# Editing a minibinder against ribosomal protein uL10

The starting design is a 72-residue, three-helix minibinder that sits against bacterial uL10, a protein of the large ribosomal subunit.

Target sequence: MEHVSREPRPEKVAAVELLTEKFNKANSIYLTDFSGLSVEDITELRRQFRAKDVEYLVVKNTLAQRGAQNAGHEGMMPYLVGPIAVALGYDDPAEPARVIAEFRKSHDKPEVKACIIEGDVLPGSEADSIAKWPSRDQLLASLVGSLNSPLSGLVMSLSGLPRKLVYALNAIREKKETQA

Starting binder sequence: DDEAEAELKAVEKDPDFRRRLIELLEEARENGMSDDELERKIMILMFKSWLKYRRARQEAERRRRGGGGEEQ

Predicted starting complex, target first:
């Protein structure tokens, strides 16, 4: 009967709650093996992540497993083995992969063990392909470039978003017309 | 680079992507979604559609040749 240690230490509870919150907020999570990086290298990598609004945390695996469970990311649990640092993206889901790919031009680490993007678990080998995925601005420009119709200048001049939405809709309409 | 561009164009033309894009636009209008949030959700939708496109291609190649555990 295991009722004696039901009160975890307050600092562990707070750490799990913080990880749970971060895992819930992140739209991309990259589990990395940082073995072989010096403290100076990890500090520089963290700075490069910070420049792109990506958070990089060295975690205790048992606490991260609890946070992942609480956040509904059970698929990441098998990868929380060994020395793990977590890159958390809050905007472009490919941005953490790009930072890692750039850093690896001059370093052999970190190695991506898994990518968790909007709940989908991907093998770490996908990180290189993800790093090549276009940025938000490039994706929207490509989607807009698929449109070939003039936009209403009045509505579009008031906001960039309605123009981008009309461009997206025109791309869909153009495909339907060419398939018809 | 050319491969990535071709995959992006394939995603943009995919009927399932287009249907979900329309649903997202309607959701954004109903909920008063900010411009930045909508653009981010469009980006994520395209990314997830790209992953499904790649998985579908890989599955079709396996089935085409009966490749019994051939390359992954």
């Amino acid at each position: 009967m295991e009722h004696v240690s039901r009160e975890p230490r307050p600092e562990k509870v707070a750490a799990v709650e913080l990880l749970t919150e971060k895992f819930n907020k992140a739209n991309s999570i990259y589990l990395t093996d940082f073995s072989g990086l010096s403290v100076e290298d990890i500090t520089e990598l963290r700075r490069q992540f910070r420049a792109k609004d990506v958070e990089y945390l060295v975690v205790k695996n048992t606490l991260a497993q609890r946070g992942a469970q609480n956040a509904g990311h059970e698929g990441m649990m098998p990868y929380l083995v060994g020395p793990i640092a977590v890159a958390l993206g809050y905007d472009d889901p490919a941005e953490p992969a790009r930072v890692i790919a750039e850093f690896r031009k001059s370093h052999d680490k970190p190695e991506v063990k898994a990518c968790i993007i909007e709940g989908d678990v991907l093998p770490g080998s996908e990180a290189d392909s993800i790093a090549k995925w276009p940025s938000r601005d490039q994706l929207l420009a490509s989607l807009v470039g698929s449109l070939n119709s003039p936009l209403s200048g009045l509505v579009m001049s008031l906001s960039g978003l309605p123009r981008k939405l009309v461009y997206a809709l025109n791309a869909i309409r153009e495909k339907k017309e060419t398939q018809a | 680079d050319d491969e990535a561009e071709a995959e992006l164009k394939a995603v943009e033309k995919d009927p399932d992507f287009r249907r979900r894009l329309i649903e997202l636009l309607e959701e954004a209008r109903e909920n008063g979604m900010s411009d930045d949030e909508l653009e981010r959700k469009i980006m994520i939708l395209m990314f997830k559609s790209w992953l499904k496109y790649r998985r579908a291609r890989q599955e079709a190649e396996r089935r085409r040749r009966g490749g019994g555990g051939e390359e992954q």

All structures and effects on binding described here are computed predictions, not measurements.

Helix 3 supplies most of the interface. Its Phe47 lies among target Pro93, Ile117, Ile130 and Trp133, with binder Trp50 alongside. Around them, binder Asp36 and Glu39 form salt bridges with target Arg136, binder Lys48 with target Asp120, and binder Arg54 with target Glu126. Helix 1 adds contacts through Leu8 and Glu12.

Each round edits the running best, and its edits carry forward only if the prediction improves.

## Round 1: p.Arg18Tyr, p.Phe47Glu, p.Arg54Phe

Engineered into the starting design, p.Arg18Tyr, p.Phe47Glu and p.Arg54Phe are predicted to loosen binding greatly. No reliable pose emerges, so only the old contacts offer clues. Binder Arg18 has no stable partner, but replacing Phe47 puts a charge at a nonpolar site, and replacing Arg54 removes the salt bridge to target Glu126. Either could be costly.

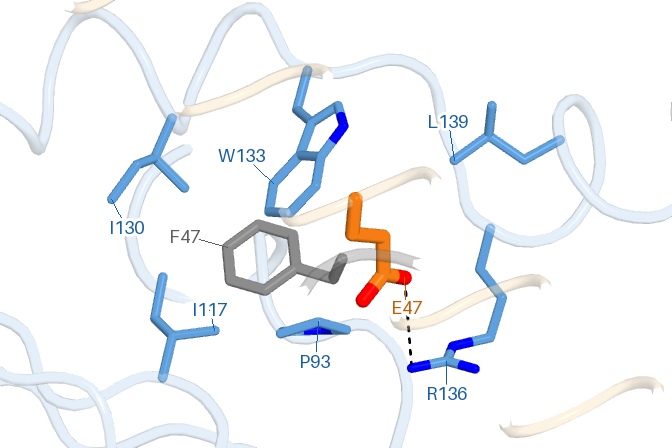
The p.Phe47Glu site with target Pro93, Ile117, Ile130 and Trp133, showing the old side chain in gray, the new in orange and target residues in blue. Only one of the repeated predictions is pictured each time, with dashes for its possible hydrogen bonds; a bond that most other predictions lack is treated as absent in the text.

## Round 2: p.Ile44Met

In this binder, p.Ile44Met does not appreciably alter predicted binding. On helix 3, methionine keeps isoleucine's contacts with target Pro93 and Glu118 and also reaches target Asn27. The site appears to accept either hydrophobic side chain, and isoleucine stays.

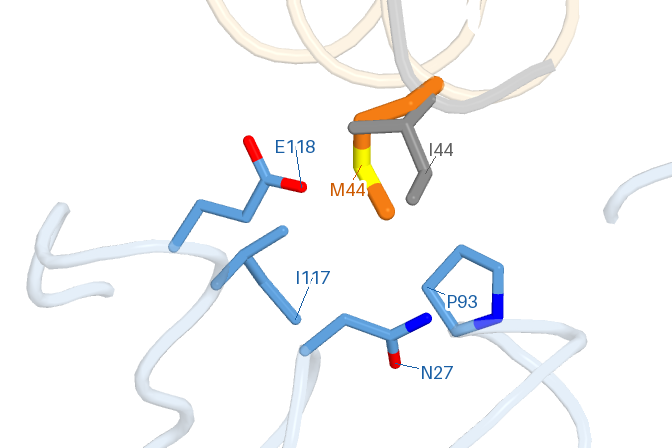
The p.Ile44Met site with target Asn27, Pro93, Ile117 and Glu118.

## Round 3: p.Glu12Asp

With p.Glu12Asp, predicted binding deteriorates sharply versus the running best. Binder Glu12 lies against target Ser142 and Leu143, hydrogen bonding to the serine and to the leucine's backbone. The variant cannot be placed with confidence. Aspartate is one methylene shorter, so it probably offers less packing surface while holding its charge awkwardly near the leucine.

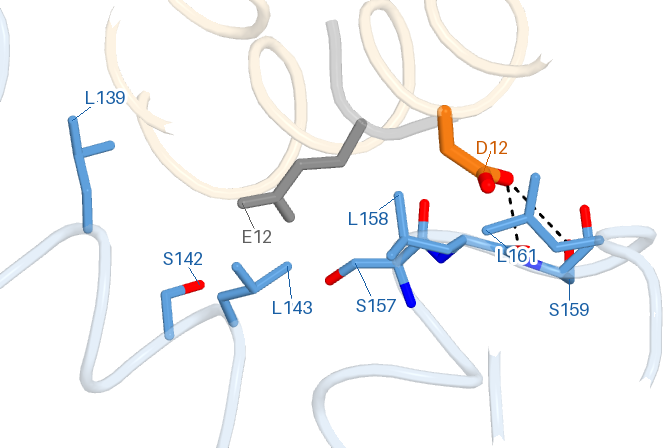
The p.Glu12Asp site with target Leu139, Ser142 and Leu143.

## Round 4: p.Phe17Leu

Assessed with p.Phe17Leu, the binder is predicted to underperform the running best. Binder Phe17, on helix 2, only grazes target Leu143, and the variant's pose is uncertain. So slight a contact does not readily explain the loss.

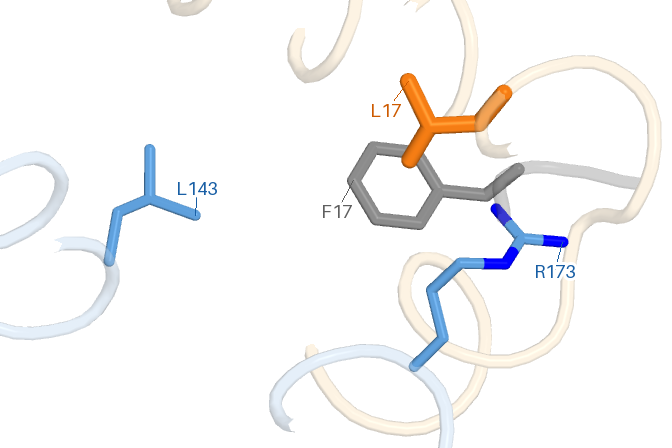
The p.Phe17Leu site with target Leu143 and Arg173.

## Round 5: p.Phe47Ser, p.Lys48Gln, p.Leu51Phe

Bearing p.Phe47Ser, p.Lys48Gln and p.Leu51Phe, the binder is expected to bind much less strongly. It has no dependable pose. Serine is too small to fill the space of binder Phe47, glutamine cannot form the salt bridge to target Asp120, and phenylalanine adds bulk where leucine meets target Leu122. Their separate effects are unknown.

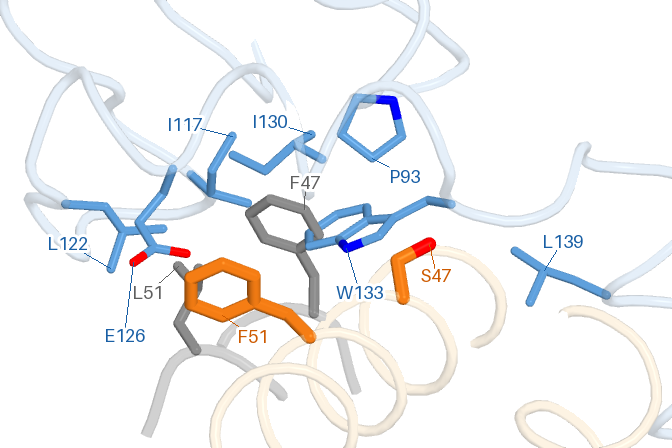
The p.Phe47Ser and p.Leu51Phe sites with target Pro93, Ile117, Leu122, Ile130 and Trp133.

## Round 6: p.Ala4Thr, p.Ile44Met, p.Glu70Tyr

Engineered into the running best, p.Ala4Thr, p.Ile44Met and p.Glu70Tyr tighten predicted binding. On helix 1, Thr4 brushes target Lys132 and Pro134, whereas alanine has no lasting contact. Binder Met44 again reaches target Asn27, and loop position 70 has no stable partner before or after.

Since p.Ile44Met alone is neutral, the gain presumably involves the other edits or the combination, though the contacts do not settle how. All three carry forward.

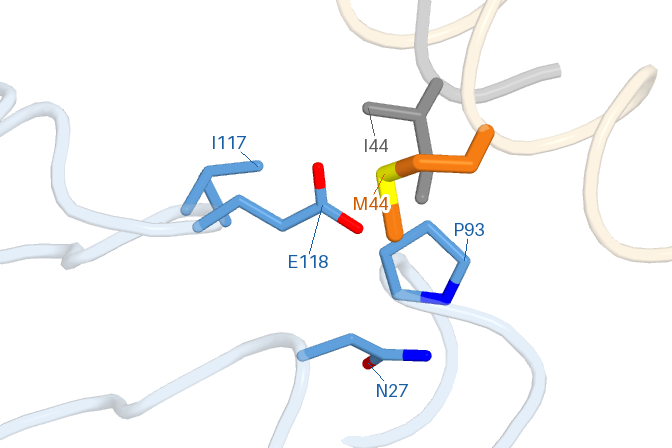
The p.Ile44Met site beside target Asn27, Pro93, Ile117 and Glu118.

## Round 7: p.Glu39Asp, p.Ile42Pro, p.Phe47Leu

In this binder, p.Glu39Asp, p.Ile42Pro and p.Phe47Leu greatly reduce predicted binding. In the running best, Glu39 pairs with target Arg136, and both it and binder Ile42 rest against target Leu140. The variant has no trustworthy pose. Proline, lacking a backbone amide hydrogen, may disrupt helix 3, while the smaller side chains at 39 and 47 may fall short of their partners.

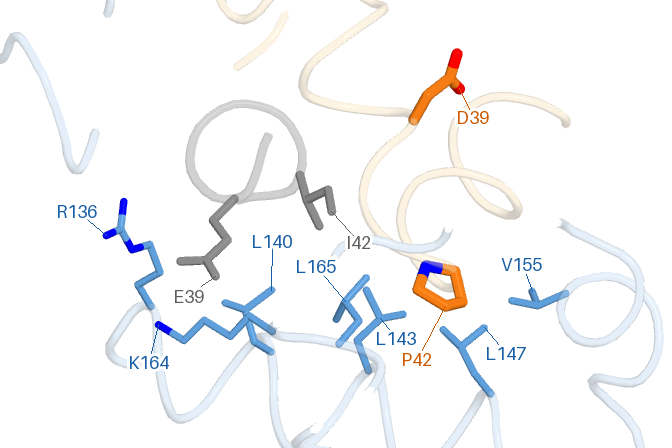
The p.Glu39Asp and p.Ile42Pro sites in superimposed designs, with target Arg136, Leu140 and Leu143.

## Round 8: p.Asp36Trp

With p.Asp36Trp, computed binding deteriorates versus the running best. The salt bridge from this helix 3 position to target Arg136 gives way to a glancing touch, and binder Glu12 and Phe17 lose their packing against target Leu143. A complementary charge seems to suit the arginine better than a large ring does.

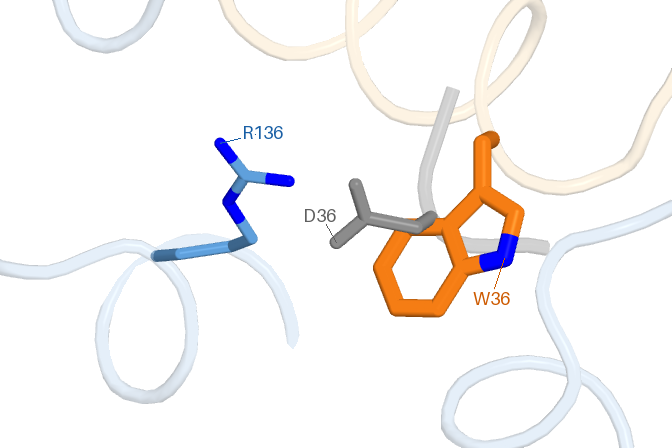
The p.Asp36Trp site with target Arg136.

## Round 9: p.Thr4Asp, p.Glu12Phe, p.Trp50Lys

Assessed with p.Thr4Asp, p.Glu12Phe and p.Trp50Lys, the binder is predicted to fall far below the running best. Its placement is unresolved. Binder Trp50 normally covers target Ser129, Ile130 and Trp133, a largely nonpolar surface that lysine probably fits poorly. Phenylalanine may also be too bulky beside target Ser142, Leu143 and Ser146, and aspartate brings a charge near target Pro134.

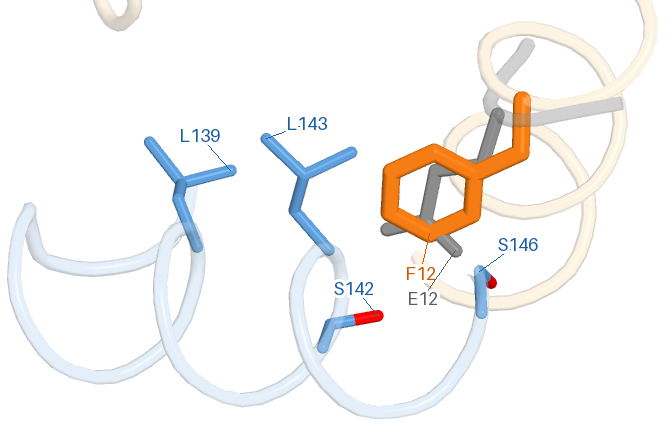
The p.Glu12Phe site in superimposed designs, with target Leu139, Ser142, Leu143 and Ser146.

## Round 10: p.Thr4Val, p.Glu12Leu, p.Met44Ile, p.Leu51Ile

Bearing p.Thr4Val, p.Glu12Leu, p.Met44Ile and p.Leu51Ile, the binder is predicted to bind more strongly. Where threonine only skims the surface, binder Val4 settles against target Trp133 and Pro134. Binder Leu12 gives up glutamate's hydrogen bonds but still contacts target Ser142, Leu143 and Ser146.

On helix 3, the restored Ile44 lightly touches target Asn27 and Asp91, and binder Ile51 keeps target Leu122 and Ile130 while losing target Ile117. A more hydrophobic face on helix 1 plausibly explains the gain, although this round isolates no edit. All four carry forward.

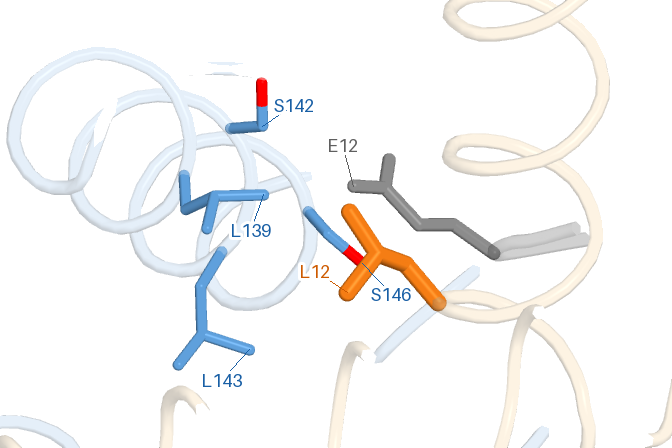
The p.Glu12Leu site with target Leu139, Ser142, Leu143 and Ser146.

## Round 11: p.Leu8Tyr, p.Lys48Ser, p.Trp50Val

Introduced into the running best, p.Leu8Tyr, p.Lys48Ser and p.Trp50Val loosen modelled binding severely. Binder Tyr8 keeps target Leu139 but trades target Trp133 for Pro134. The smaller binder residues lose their partners: Ser48 no longer reaches target Glu118, nor Val50 target Ile130 and Trp133. Binder Phe47 also parts from target Ile117 and Ile130, suggesting that the central packing is coming apart.

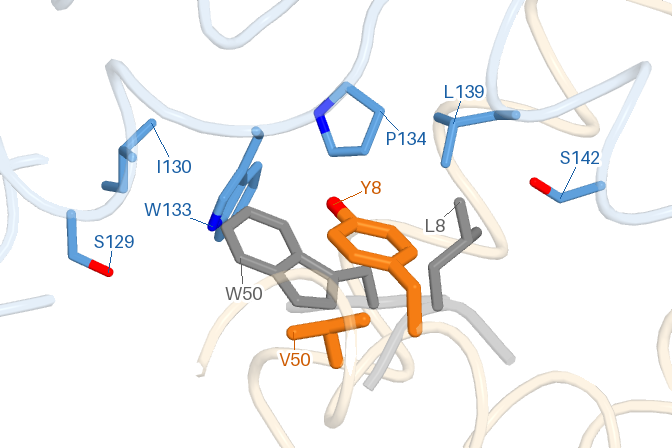
The p.Leu8Tyr and p.Trp50Val sites with target Ile130, Trp133, Pro134 and Leu139.

## Round 12: p.Gln58Lys

In this binder, p.Gln58Lys boosts predicted binding. On helix 3, glutamine's hydrogen bond to target Glu126 becomes a salt bridge. The added charge attraction is the likely reason, perhaps helped by binder Asp36 regaining its pairing with target Arg136. The edit carries forward.

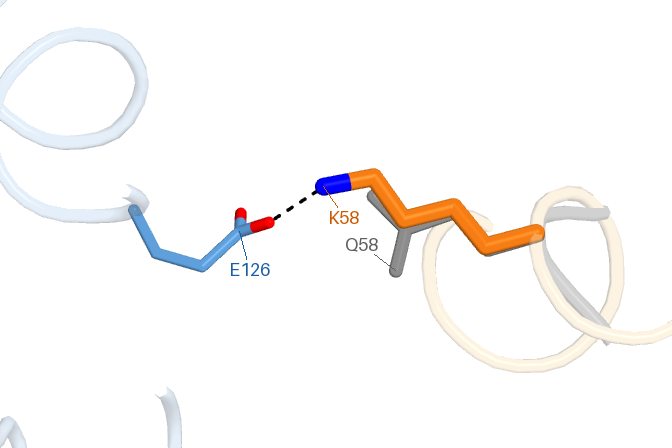
The p.Gln58Lys site in superimposed designs, with target Glu126.

## Round 13: p.Ile22Leu, p.Arg40Asp, p.Lys48His, p.Trp50Lys

With p.Ile22Leu, p.Arg40Asp, p.Lys48His and p.Trp50Lys, predicted binding deteriorates steeply versus the running best. Binder Asp40 gains a salt bridge to target Arg136 but faces a like charge in target Asp91, arginine's former partner. Binder Lys50 still meets target Ser129, Ile130 and Trp133, though without tryptophan's broad ring.

Binder His48 exchanges contact with target Glu118 for a hydrogen bond to target Asp120, and position 22 on helix 2 moves from grazing target Ser157 to resting on target Leu158. Charge repulsion and lost aromatic surface are plausible causes, but neither is isolated.

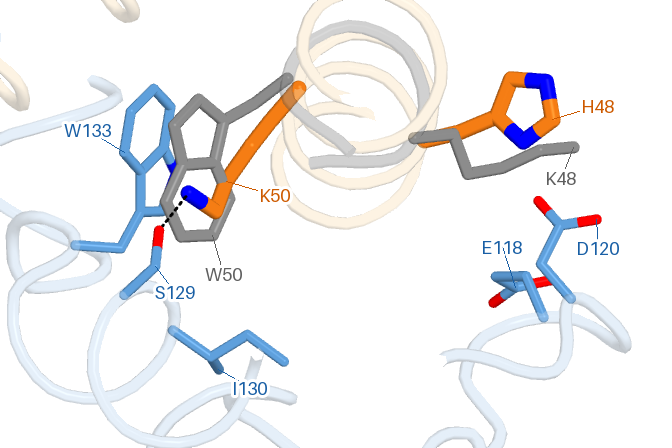
The p.Trp50Lys and p.Lys48His sites with target Glu118, Asp120, Ser129, Ile130 and Trp133.

## Round 14: p.Val4Thr

Assessed with p.Val4Thr, the binder is expected to underperform the running best by a wide margin. Threonine keeps valine's contact with target Trp133 and adds target Pro134, yet the pose shifts. Binder Leu21, Asp36 and Ile42 lose their respective interactions with target Leu143, Arg136 and Leu140, while binder Met43 and Met46 gain contacts.

Threonine resembles valine with a hydroxyl replacing a methyl. Although it is accepted in round 6 in place of alanine, this direct comparison suggests that the site prefers the wholly nonpolar valine.

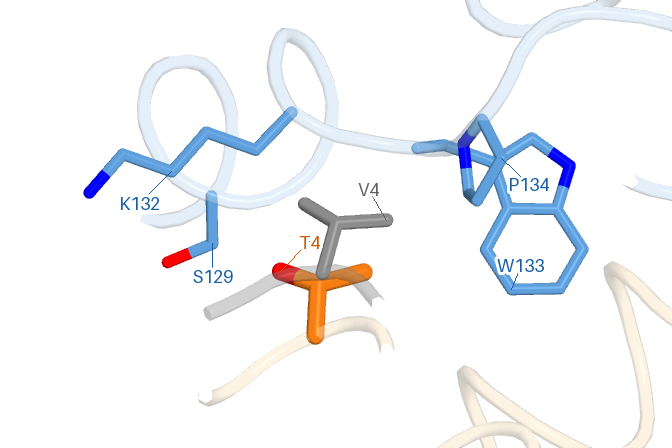
The p.Val4Thr site with target Ser129, Lys132, Trp133 and Pro134.

## Round 15: p.Asp1Trp, p.Val4Asp, p.Leu8Ser, p.Trp50Leu

Bearing p.Asp1Trp, p.Val4Asp, p.Leu8Ser and p.Trp50Leu, the binder is predicted to bind far less strongly. No convincing pose results. The binder's terminal Asp1 scarcely meets target Lys132, but its Val4, Leu8 and Trp50 all press on target Trp133. Making them respectively charged, polar and smaller probably dismantles that cluster.

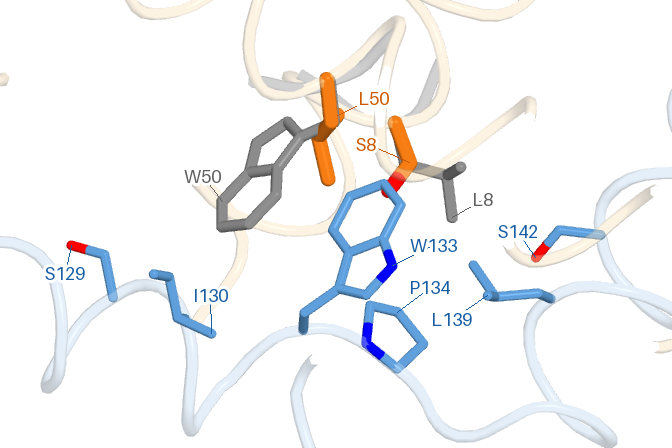
The p.Leu8Ser and p.Trp50Leu sites in superimposed designs, with target Ile130, Trp133 and Leu139.

## What the target wants from a binder

The overall best is the design from round 12, predicted to bind far better than the start. It carries p.Ala4Val, p.Glu12Leu, p.Leu51Ile, p.Gln58Lys and p.Glu70Tyr, and its interface is modelled with confidence.

Final binder sequence: DDEVEAELKAVLKDPDFRRRLIELLEEARENGMSDDELERKIMILMFKSWIKYRRARKEAERRRRGGGGYEQ

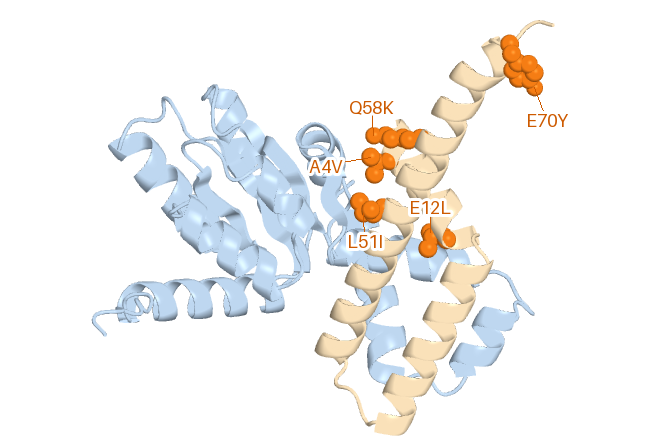
The whole final complex, with the target in pale blue, the binder in pale orange and side chains that differ from the start as orange spheres.

The predictions favor a hydrophobic center around target Trp133, built from aromatic Phe47 and Trp50 and aliphatic Val4 and Leu8 on the binder. Of these, only position 4 is tested alone, but every variant that replaces one of the others fares far worse. Nearby, binder Leu12, Phe17 and Leu21 cover target Leu143.

Around that center, they favor complementary charges: acidic binder residues 36 and 39 facing target Arg136, and basic binder residues at 40 facing target Asp91, at 55 facing target Asp120, and at 54 and 58 facing target Glu126. Binder position 44 tolerates isoleucine or methionine.

The predictions argue against swapping the binder's Val4 for a polar residue, or placing aspartate at 12, leucine at 17 or tryptophan at 36. On the less direct evidence of combined edits, they also disfavor proline within helix 3 and smaller or charged side chains at 47 and 50.